# Edits to a nanobody against U2 small nuclear RNA auxiliary factor 1

Target, U2 small nuclear RNA auxiliary factor 1: ISETISSCFLTSTVNCSFYFKIGACRHGDRCSRLHNRPTFSQTIALLNIYRNPQNSAQSADGINAVSDVEMQEHYDEFFEEVFTEMEEKYGEVEEMNVCDNLGDHLVGNVYVKFRREEDAEKAVLNLNNRWFNGQPIHAELSPVTDFREACCRQYEMGECTRGGFCNFMHLKPISRELRRELYGRRRKRHRSRSRSRERRSRSRDRNRGGGGGRDRERRRSRDRERSGRF

Starting nanobody, numbered sequentially along the chain: QVQLVESGGGLVQPGGSLRLSCAASGFTFSDRVMSWVRQAPGEGFEWVSSISPRGIASDGDSAKGRFTTSRDDAKNTLYLQMSNLQPEDTGVYYCATAEGGFDLFTIASWGQGTQVTVSS

Structure prediction before any mutation:
Amino acid sequence: ISETISSCFLTSTVNCSFYFKIGACRHGDRCSRLHNRPTFSQTIALLNIYRNPQNSAQSADGINAVSDVEMQEHYDEFFEEVFTEMEEKYGEVEEMNVCDNLGDHLVGNVYVKFRREEDAEKAVLNLNNRWFNGQPIHAELSPVTDFREACCRQYEMGECTRGGFCNFMHLKPISRELRRELYGRRRKRHRSRSRSRERRSRSRDRNRGGGGGRDRERRRSRDRERSGRF
Amino acid sequence: QVQLVESGGGLVQPGGSLRLSCAASGFTFSDRVMSWVRQAPGEGFEWVSSISPRGIASDGDSAKGRFTTSRDDAKNTLYLQMSNLQPEDTGVYYCATAEGGFDLFTIASWGQGTQVTVSS
């Protein structure tokens, strides 16, 4: 977990490298180094807004009644709801990540990187007057610029021995289908090379599955779906 | 034309139990986040719990460990099973719904409420 910190000197106040890179520090307010909150950033943090249902299963009957598939679907719905709200109200979202850490510094945090800094600033001001699931939203600007530097690589491989109290972000993945839906549409661009292919895409957009048609209740076939079956 | 009708409230002794119901109509119940909100006499509204379309509940601090929220999509009905009730749980309990979890207190549709009184 240790970082190489060249600014660790006794005679002056220095920036905390974890806060600078990750936007959070496990020492919190007790940290002896500076946690300078940014004046400008593309990234906001929604503090402790994600409530992982598995974290509160301790007092239940002791058996997790929710399967891994149901948990993934629940998480995907949360992610999509927040992502879509951010884009509809504040501006284009470049990247969004949800922390699955248990430590107070990262637990339940959602990080939203907007394409434009002014959108992030407006989002913080507005979101702090809003609620999610009956609880006030706590939003702030985050210094995080590159989530690959902020995330725990060992967690991505399922091998982090620090568990939920790791200093680095444990980023909870969404399904591949949702990732393609949220990021694929937004990343499409008109380019001269792709004009003819774009026309074929438009003819398929008139398919019955357009806009909001994620719930295909008409599936009578098994577990896989291929278009063209009716 | 959202209609939400709560029932099941009443007078109960401390430590007792009640099961509240909310009959819903006028919208596609199975697609909505459903919530319980309460108001004690002379107080503001307090979020009790929400339950997603997939049946996964998020509980407020007052509900943890004592209340269980569930839904029956076939009957368009939301439930709140309350146990170990205490006098501070006294209040009017409302059923509420919105298209998602954002801004529940300002954009949700609400029922008329059902009174729960916990007193010896």
């Amino acid at each position: 977990i240790s970082e190489t910190i060249s600014s660790c000197f006794l005679t002056s106040t220095v920036n905390c490298s974890f806060y600078f890179k990750i936007g959070a520090c496990r020492h919190g307010d007790r940290c002896s180094r500076l946690h300078n909150r940014p004046t400008f950033s593309q990234t906001i943090a929604l503090l402790n807004i994600y409530r992982n249902p598995q974290n509160s299963a301790q007092s239940a009957d002791g058996i997790n009644a929710v399967s891994d598939v149901e948990m993934q679907e629940h998480y995907d719905e949360f992610f999509e709801e927040v992502f879509t709200e951010m884009e509809e109200k504040y501006g284009e979202v470049e990247e969004m990540n949800v922390c699955d850490n248990l430590g107070d510094h990262l637990v339940g945090n959602v990080y939203v990187k907007f394409r434009r800094e002014e959108d992030a600033e407006k989002a913080v001001l507005n979101l702090n007057n809003r609620w999610f699931n009956g609880q006030p939203i706590h939003a702030e600007l985050s210094p995080v610029t590159d989530f690959r530097e902020a995330c725990c690589r060992q967690y991505e491989m399922g091998e982090c021995t620090r568990g939920g109290f790791c200093n680095f972000m444990h980023l909870k993945p969404i399904s591949r289908e949702l990732r393609r839906e949220l990021y694929g549409r937004r990343r499409k661009r008109h380019r001269s090379r792709s004009r003819s292919r774009e026309r074929r895409s438009r003819s398929r957009d008139r398919n019955r599955g357009g806009g909001g048609g994620r719930d295909r209740e008409r599936r009578r076939s098994r577990d896989r779906e291929r278009s063209g079956r009716f | 034309q959202v209609q939400l009708v709560e029932s099941g409230g009443g007078l109960v002794q401390p430590g007792g139990s009640l099961r509240l119901s909310c009959a819903a109509s006028g919208f596609t119940f199975s697609d909505r986040v459903m919530s319980w909100v309460r108001q004690a006499p002379g107080e503001g509204f307090e979020w009790v719990s929400s339950i997603s379309p997939r049946g996964i509940a998020s509980d407020g601090d007052s509900a943890k460990g004592r209340f269980t929220t569930s839904r029956d999509d076939a009957k368009n009905t939301l439930y709140l099973q309350m146990s170990n009730l205490q006098p501070e749980d006294t209040g009017v309990y409302y059923c509420a719904t919105a298209e998602g979890g954002f801004d529940l207190f300002t954009i949700a549709s609400w029922g008329q409420g059902t009174q729960v009184t916990v007193s010896s």

All structures and binding outcomes described here were predicted by computation, and none was measured in an experiment.

## P53->Y

Computed binding went down with P53->Y in CDR2, relative to the starting design, which served as the initial reference. The proline had only grazed target E77, and the variant could not be placed reliably on the target. The lost contact explained little, although proline's rigidity may have helped shape the loop.

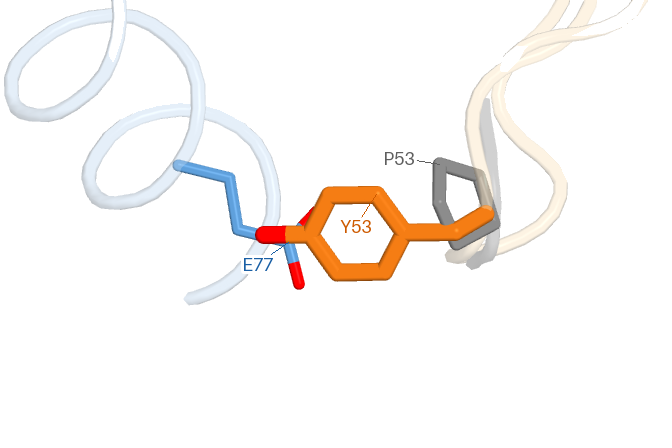
P53->Y overlaid on the reference pose, with the old side chain in gray, the new one in orange and target E77 in blue. Dashes in these pictures mark polar contacts in a single prediction; the text follows the consensus of the predictions, so the two can differ.

## R54->L + D59->G

The CDR2 pair R54->L + D59->G lowered computed binding. Binder R54 had formed salt bridges with the target's helical residues E73 and E77, whereas binder D59 had no consistent partner. No dependable complex was predicted. Leucine cannot pair with those acids and glycine may have loosened the loop, but the two effects could not be separated.

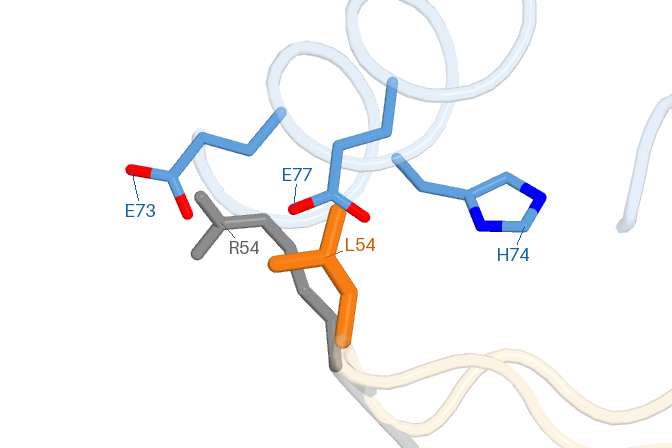
R54->L overlaid on the reference pose beside target E73, H74 and E77.

## G100->T + G101->S

With G100->T + G101->S in CDR3, computed binding went up, and this variant became the reference. G100 had only brushed target E81, whereas threonine hydrogen-bonded to it. S101 kept the glycine's backbone hydrogen bonds to target E81 and N133, added side-chain bonds to both and rested against target F132.

The pose shifted, bringing binder I56 against target V66 and binder F102 against target R130, and separating binder D103 from the similarly charged target E85. Small hydroxyl side chains appeared to suit the E81 carboxylate, although this comparison did not isolate either edit.

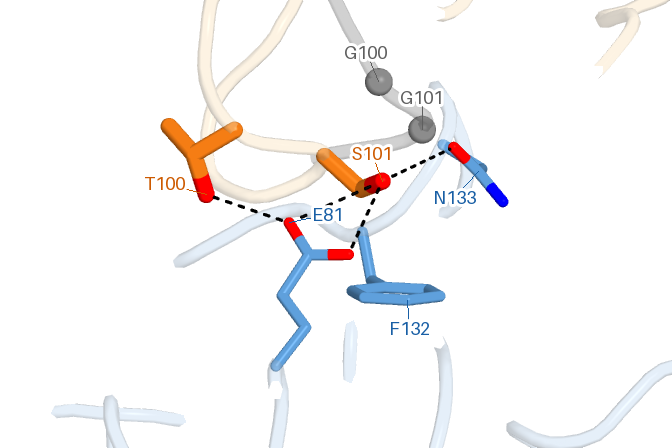
G100->T + G101->S with target E81, F132 and N133.

## I56->N + F102->Q

Computed binding fell sharply for I56->N + F102->Q. In CDR2, I56 had lain against target P53, V66, M71 and H74. In CDR3, F102 had nestled between the target's helical E81, V82, E85 and M86 and its loop residues R130, F132 and I137. The variant had no reliable binding mode. Polar amides probably replaced this hydrophobic packing poorly, though the share of each edit was unresolved.

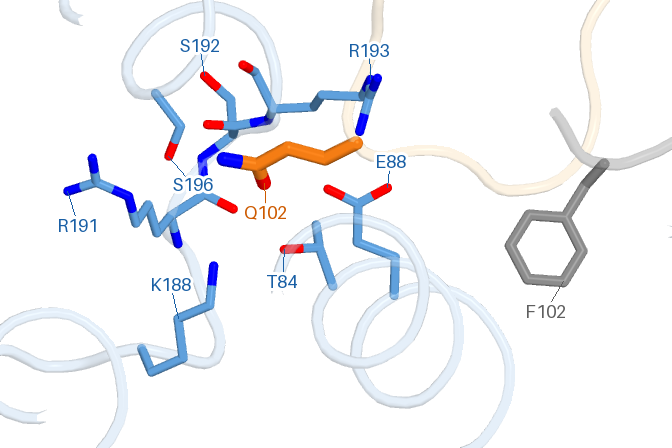
F102->Q overlaid on the reference pose, with target residues including T84, E88, K188 and R191.

## F102->Y

On its own, F102->Y sent computed binding far down, and the model settled on no convincing complex. The edit added only a hydroxyl to the CDR3 ring. The pocket, lined partly by target V82, M86, F132 and I137, may have lacked either room or a hydrogen-bond partner for it.

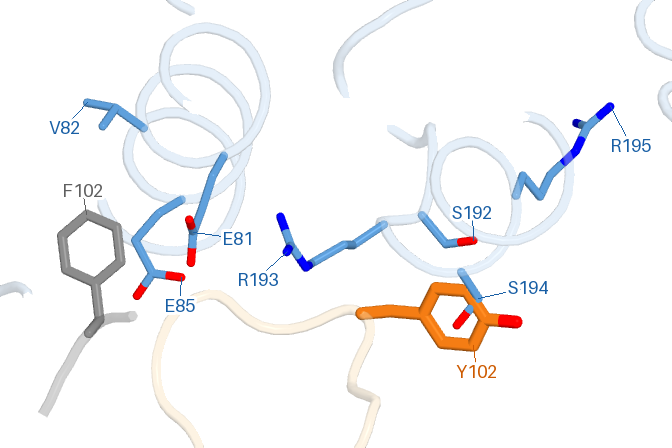
F102->Y overlaid on the reference pose, with target residues including E81, V82 and E85.

## S101->G

The reversion S101->G, which left T100 in place, reduced computed binding. Glycine retained the backbone hydrogen bonds to target E81 and N133, but the side-chain bonds and the contact with target F132 disappeared, and the pose moved. This variant isolated a contribution from the CDR3 serine, most likely through its hydroxyl linking the target's helix and loop.

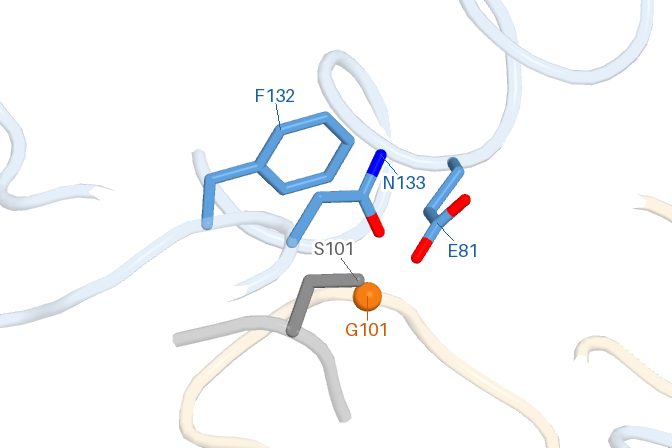
S101->G with target E81, F132 and N133.

## F105->S

A large drop in computed binding followed F105->S in CDR3. The phenylalanine had lain against W131 and G134 in the target loop, and with serine the nanobody's placement became uncertain. A small polar side chain presumably could not cover the surface offered by a tryptophan and a glycine.

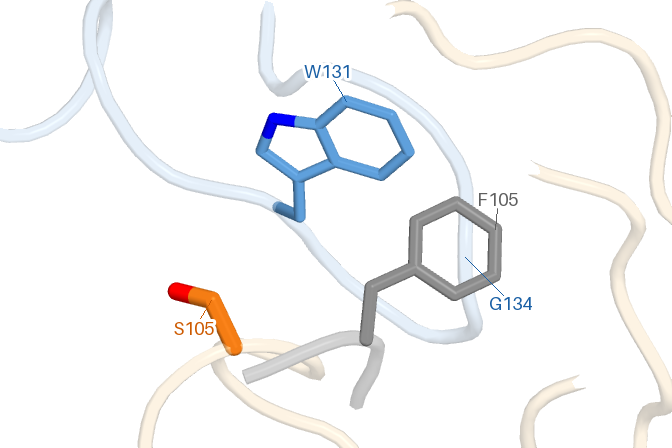
F105->S with target W131 and G134.

## F105->Y

Computed binding rose with F105->Y, which was carried into the reference. Tyrosine preserved the ring contacts with target W131 and G134 and added a hydrogen bond to the G134 backbone, while binder I56 lost touch with target V66. Together with the serine variant, this suggested that position 105 needed a ring and, unlike position 102, could also accommodate a hydroxyl on it.

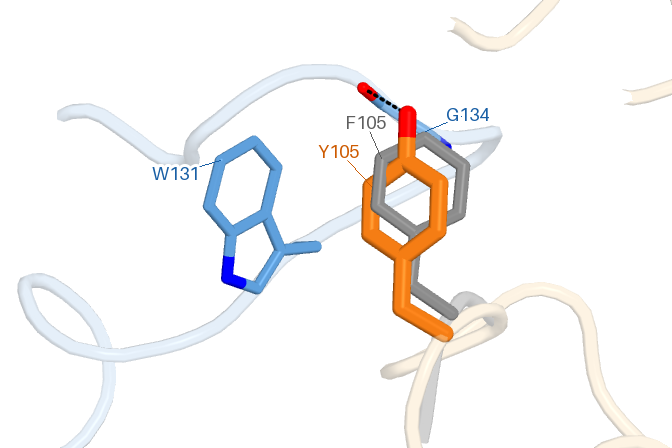
F105->Y with target W131 and G134.

## F102->Y in the Y105 background

Repeated in the new reference, F102->Y again drove computed binding steeply down. Phenylalanine had still occupied the pocket around target V82, M86, F132 and I137, and tyrosine gave no trustworthy pose. The apparent intolerance of a hydroxyl here thus held with either aromatic residue at binder position 105.

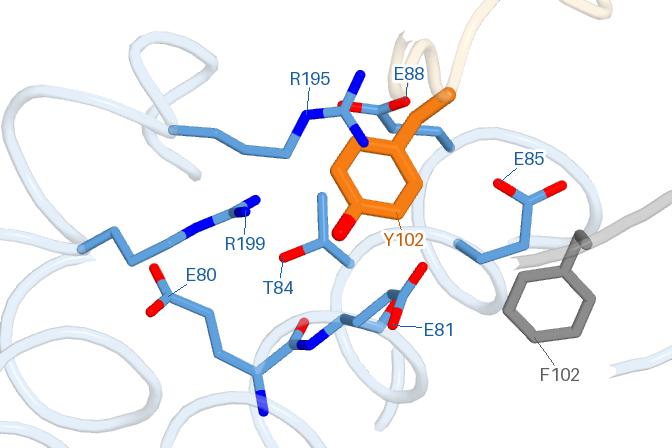
F102->Y overlaid on the reference pose, with target residues including E81, T84, E85 and E88.

## I56->R

The CDR2 edit I56->R raised computed binding greatly, and the variant became the reference. Isoleucine had by then contacted only target H74. Arginine kept that contact, hydrogen-bonded to the H74 backbone and reached target F78, a turn further along the helix. Its long aliphatic stem and hydrogen-donating tip plausibly suited this mix of aromatic rings and backbone.

The pose also shifted. Framework residue W47 gained a hydrogen bond to the backbone of target N133, and binder R54 gained backbone hydrogen bonds to target H74 and E77 while losing its salt bridge with E73. Part of the benefit may therefore have come from reseating the nanobody.

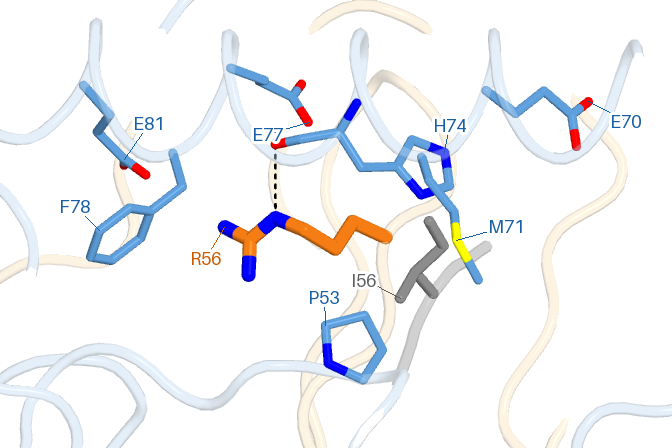
I56->R with target residues including M71, H74, E77 and F78.

## V33->M + S101->R

Combining V33->M + S101->R brought computed binding down by a wide margin. In CDR1, V33 had skimmed target E81, and methionine found no lasting contact. In CDR3, R101 kept the backbone hydrogen bonds and exchanged the serine's side-chain bond to target E81 for a salt bridge.

In the altered pose, binder R56 gained a salt bridge with target E73, and binder A57 a backbone hydrogen bond to target H74. However, binder W47 lost its bond to target N133 and its contact with Q135, and binder R54 lost its backbone bond to target H74. The bulkier residues may have displaced the nanobody at a cost the new salt bridges did not repay, but neither edit was tested alone.

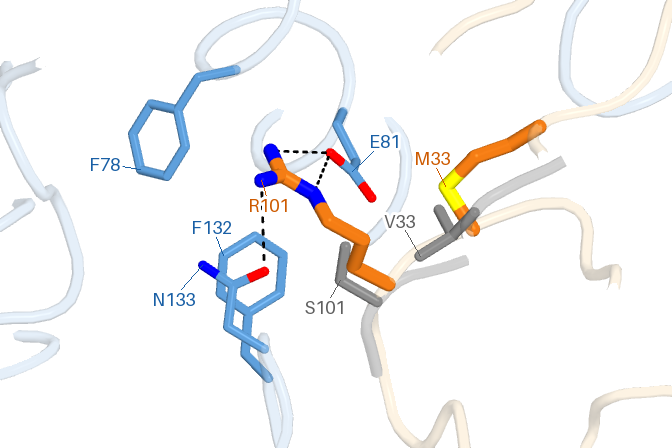
V33->M + S101->R with target F78, E81, F132 and N133.

## G55->K

G55->K left computed binding essentially unchanged, and the edit was not kept. Although the pose shifted, lysine, like glycine, made only glancing contact with target H74. This CDR2 position seemed to tolerate a long charged side chain without offering it a useful partner.

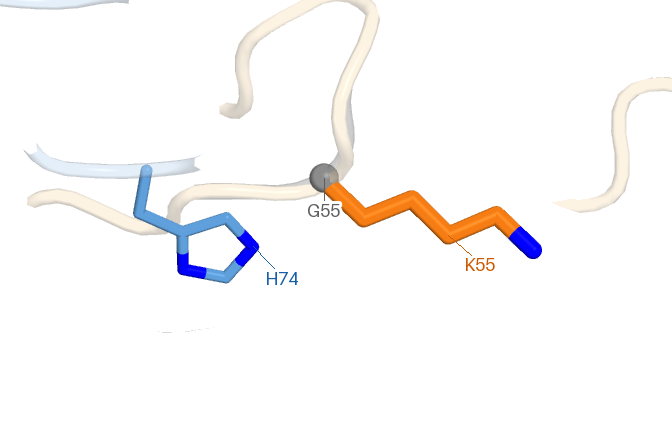
G55->K with target H74.

## T100->I

Computed binding went down markedly with T100->I in CDR3, and no well-defined complex emerged. Isoleucine is branched like threonine but is larger and lacks the hydroxyl that had bonded to target E81. Losing that bond while placing a hydrocarbon beside a carboxylate was a likely cause.

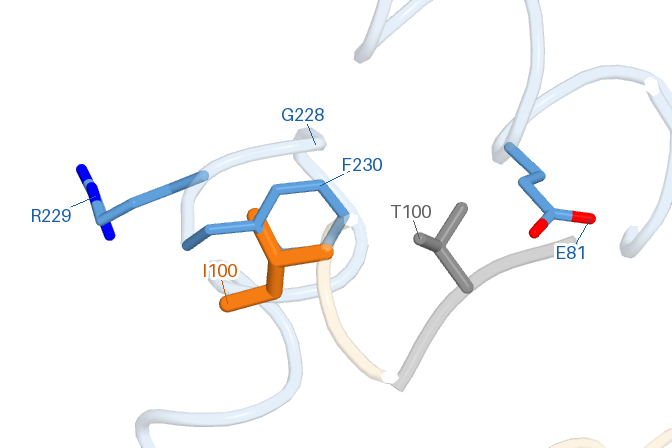
T100->I overlaid on the reference pose, with target E81, G228, R229 and F230.

## R54->W

For R54->W in CDR2, computed binding declined. In a shifted pose, tryptophan still leaned on target E77 and kept the backbone hydrogen bond to target H74. It lost the backbone bond to E77 and the arginine's bond to the backbone of target S203. A flexible, positively charged side chain probably fitted this acidic stretch better than a rigid ring.

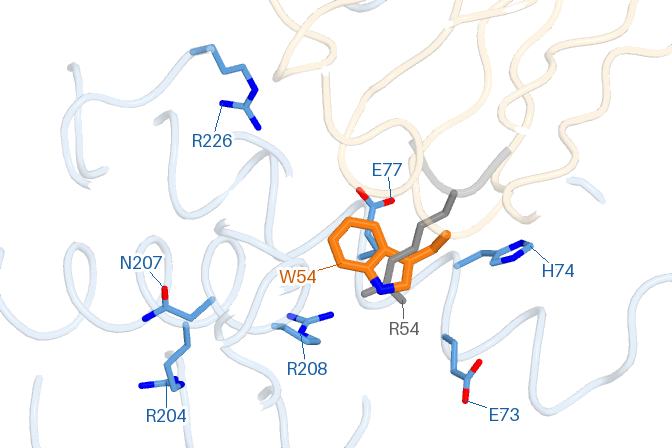
R54->W with target residues including E73, H74, E77 and R204.

## F102->R

F102->R cut computed binding severely and left the nanobody without a credible placement. The CDR3 phenylalanine had been in contact with target E81 and E85, but also with nonpolar V82, M86, F132 and I137. The nearby acids apparently could not compensate for putting a charge into a largely hydrophobic pocket.

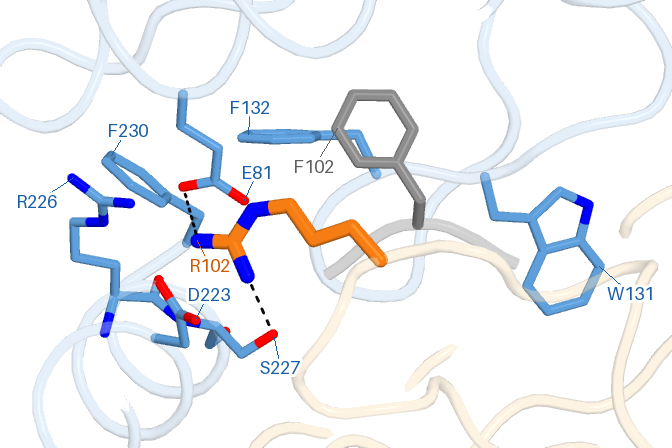
F102->R with target residues including E81, W131 and F132.

## I56->R + G100->T + G101->S + F105->Y

The best design carried I56->R + G100->T + G101->S + F105->Y. Its computed binding was far above that of the starting nanobody, and its interface was predicted with confidence.

Final nanobody: QVQLVESGGGLVQPGGSLRLSCAASGFTFSDRVMSWVRQAPGEGFEWVSSISPRGRASDGDSAKGRFTTSRDDAKNTLYLQMSNLQPEDTGVYYCATAETSFDLYTIASWGQGTQVTVSS

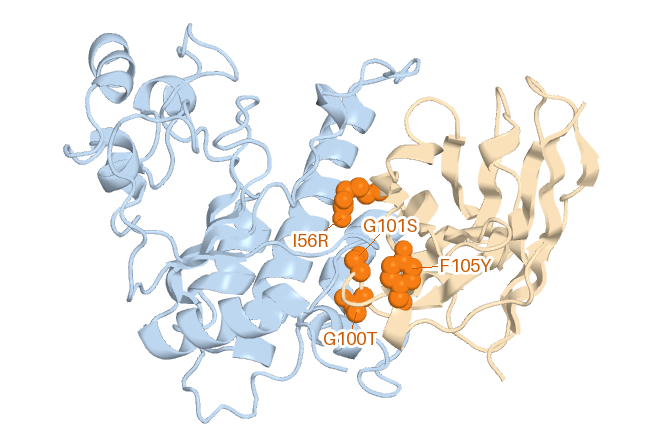
The whole final complex, with the target in pale blue, the nanobody in pale orange and side chains differing from the start as orange spheres.

## What the predictions favored

The predictions favored a CDR3 that bridged the target's helical E81 to M86 and its loop from R130 to I137. Phenylalanine at binder position 102 filled the pocket between them, while small hydroxyl residues at 100 and 101 bonded to target E81. An aromatic ring at 105, preferably tyrosine, covered target W131 and G134, although its hydrogen bond to G134 did not persist in the final model. Binder D103 paired with target R130, and binder W47 lay on target N133 to Q135, but neither was tested by an edit.

In CDR2, arginine was preferred at 56, against target H74 and F78, and at 54, beside target E77. The edits to avoid were those that added polarity or charge at 102, removed the ring at 105, removed the hydroxyl at 100 or 101, or put a large aromatic residue at 53 or 54. Added positive charge, even near the target's glutamates, was not by itself enough to raise computed binding.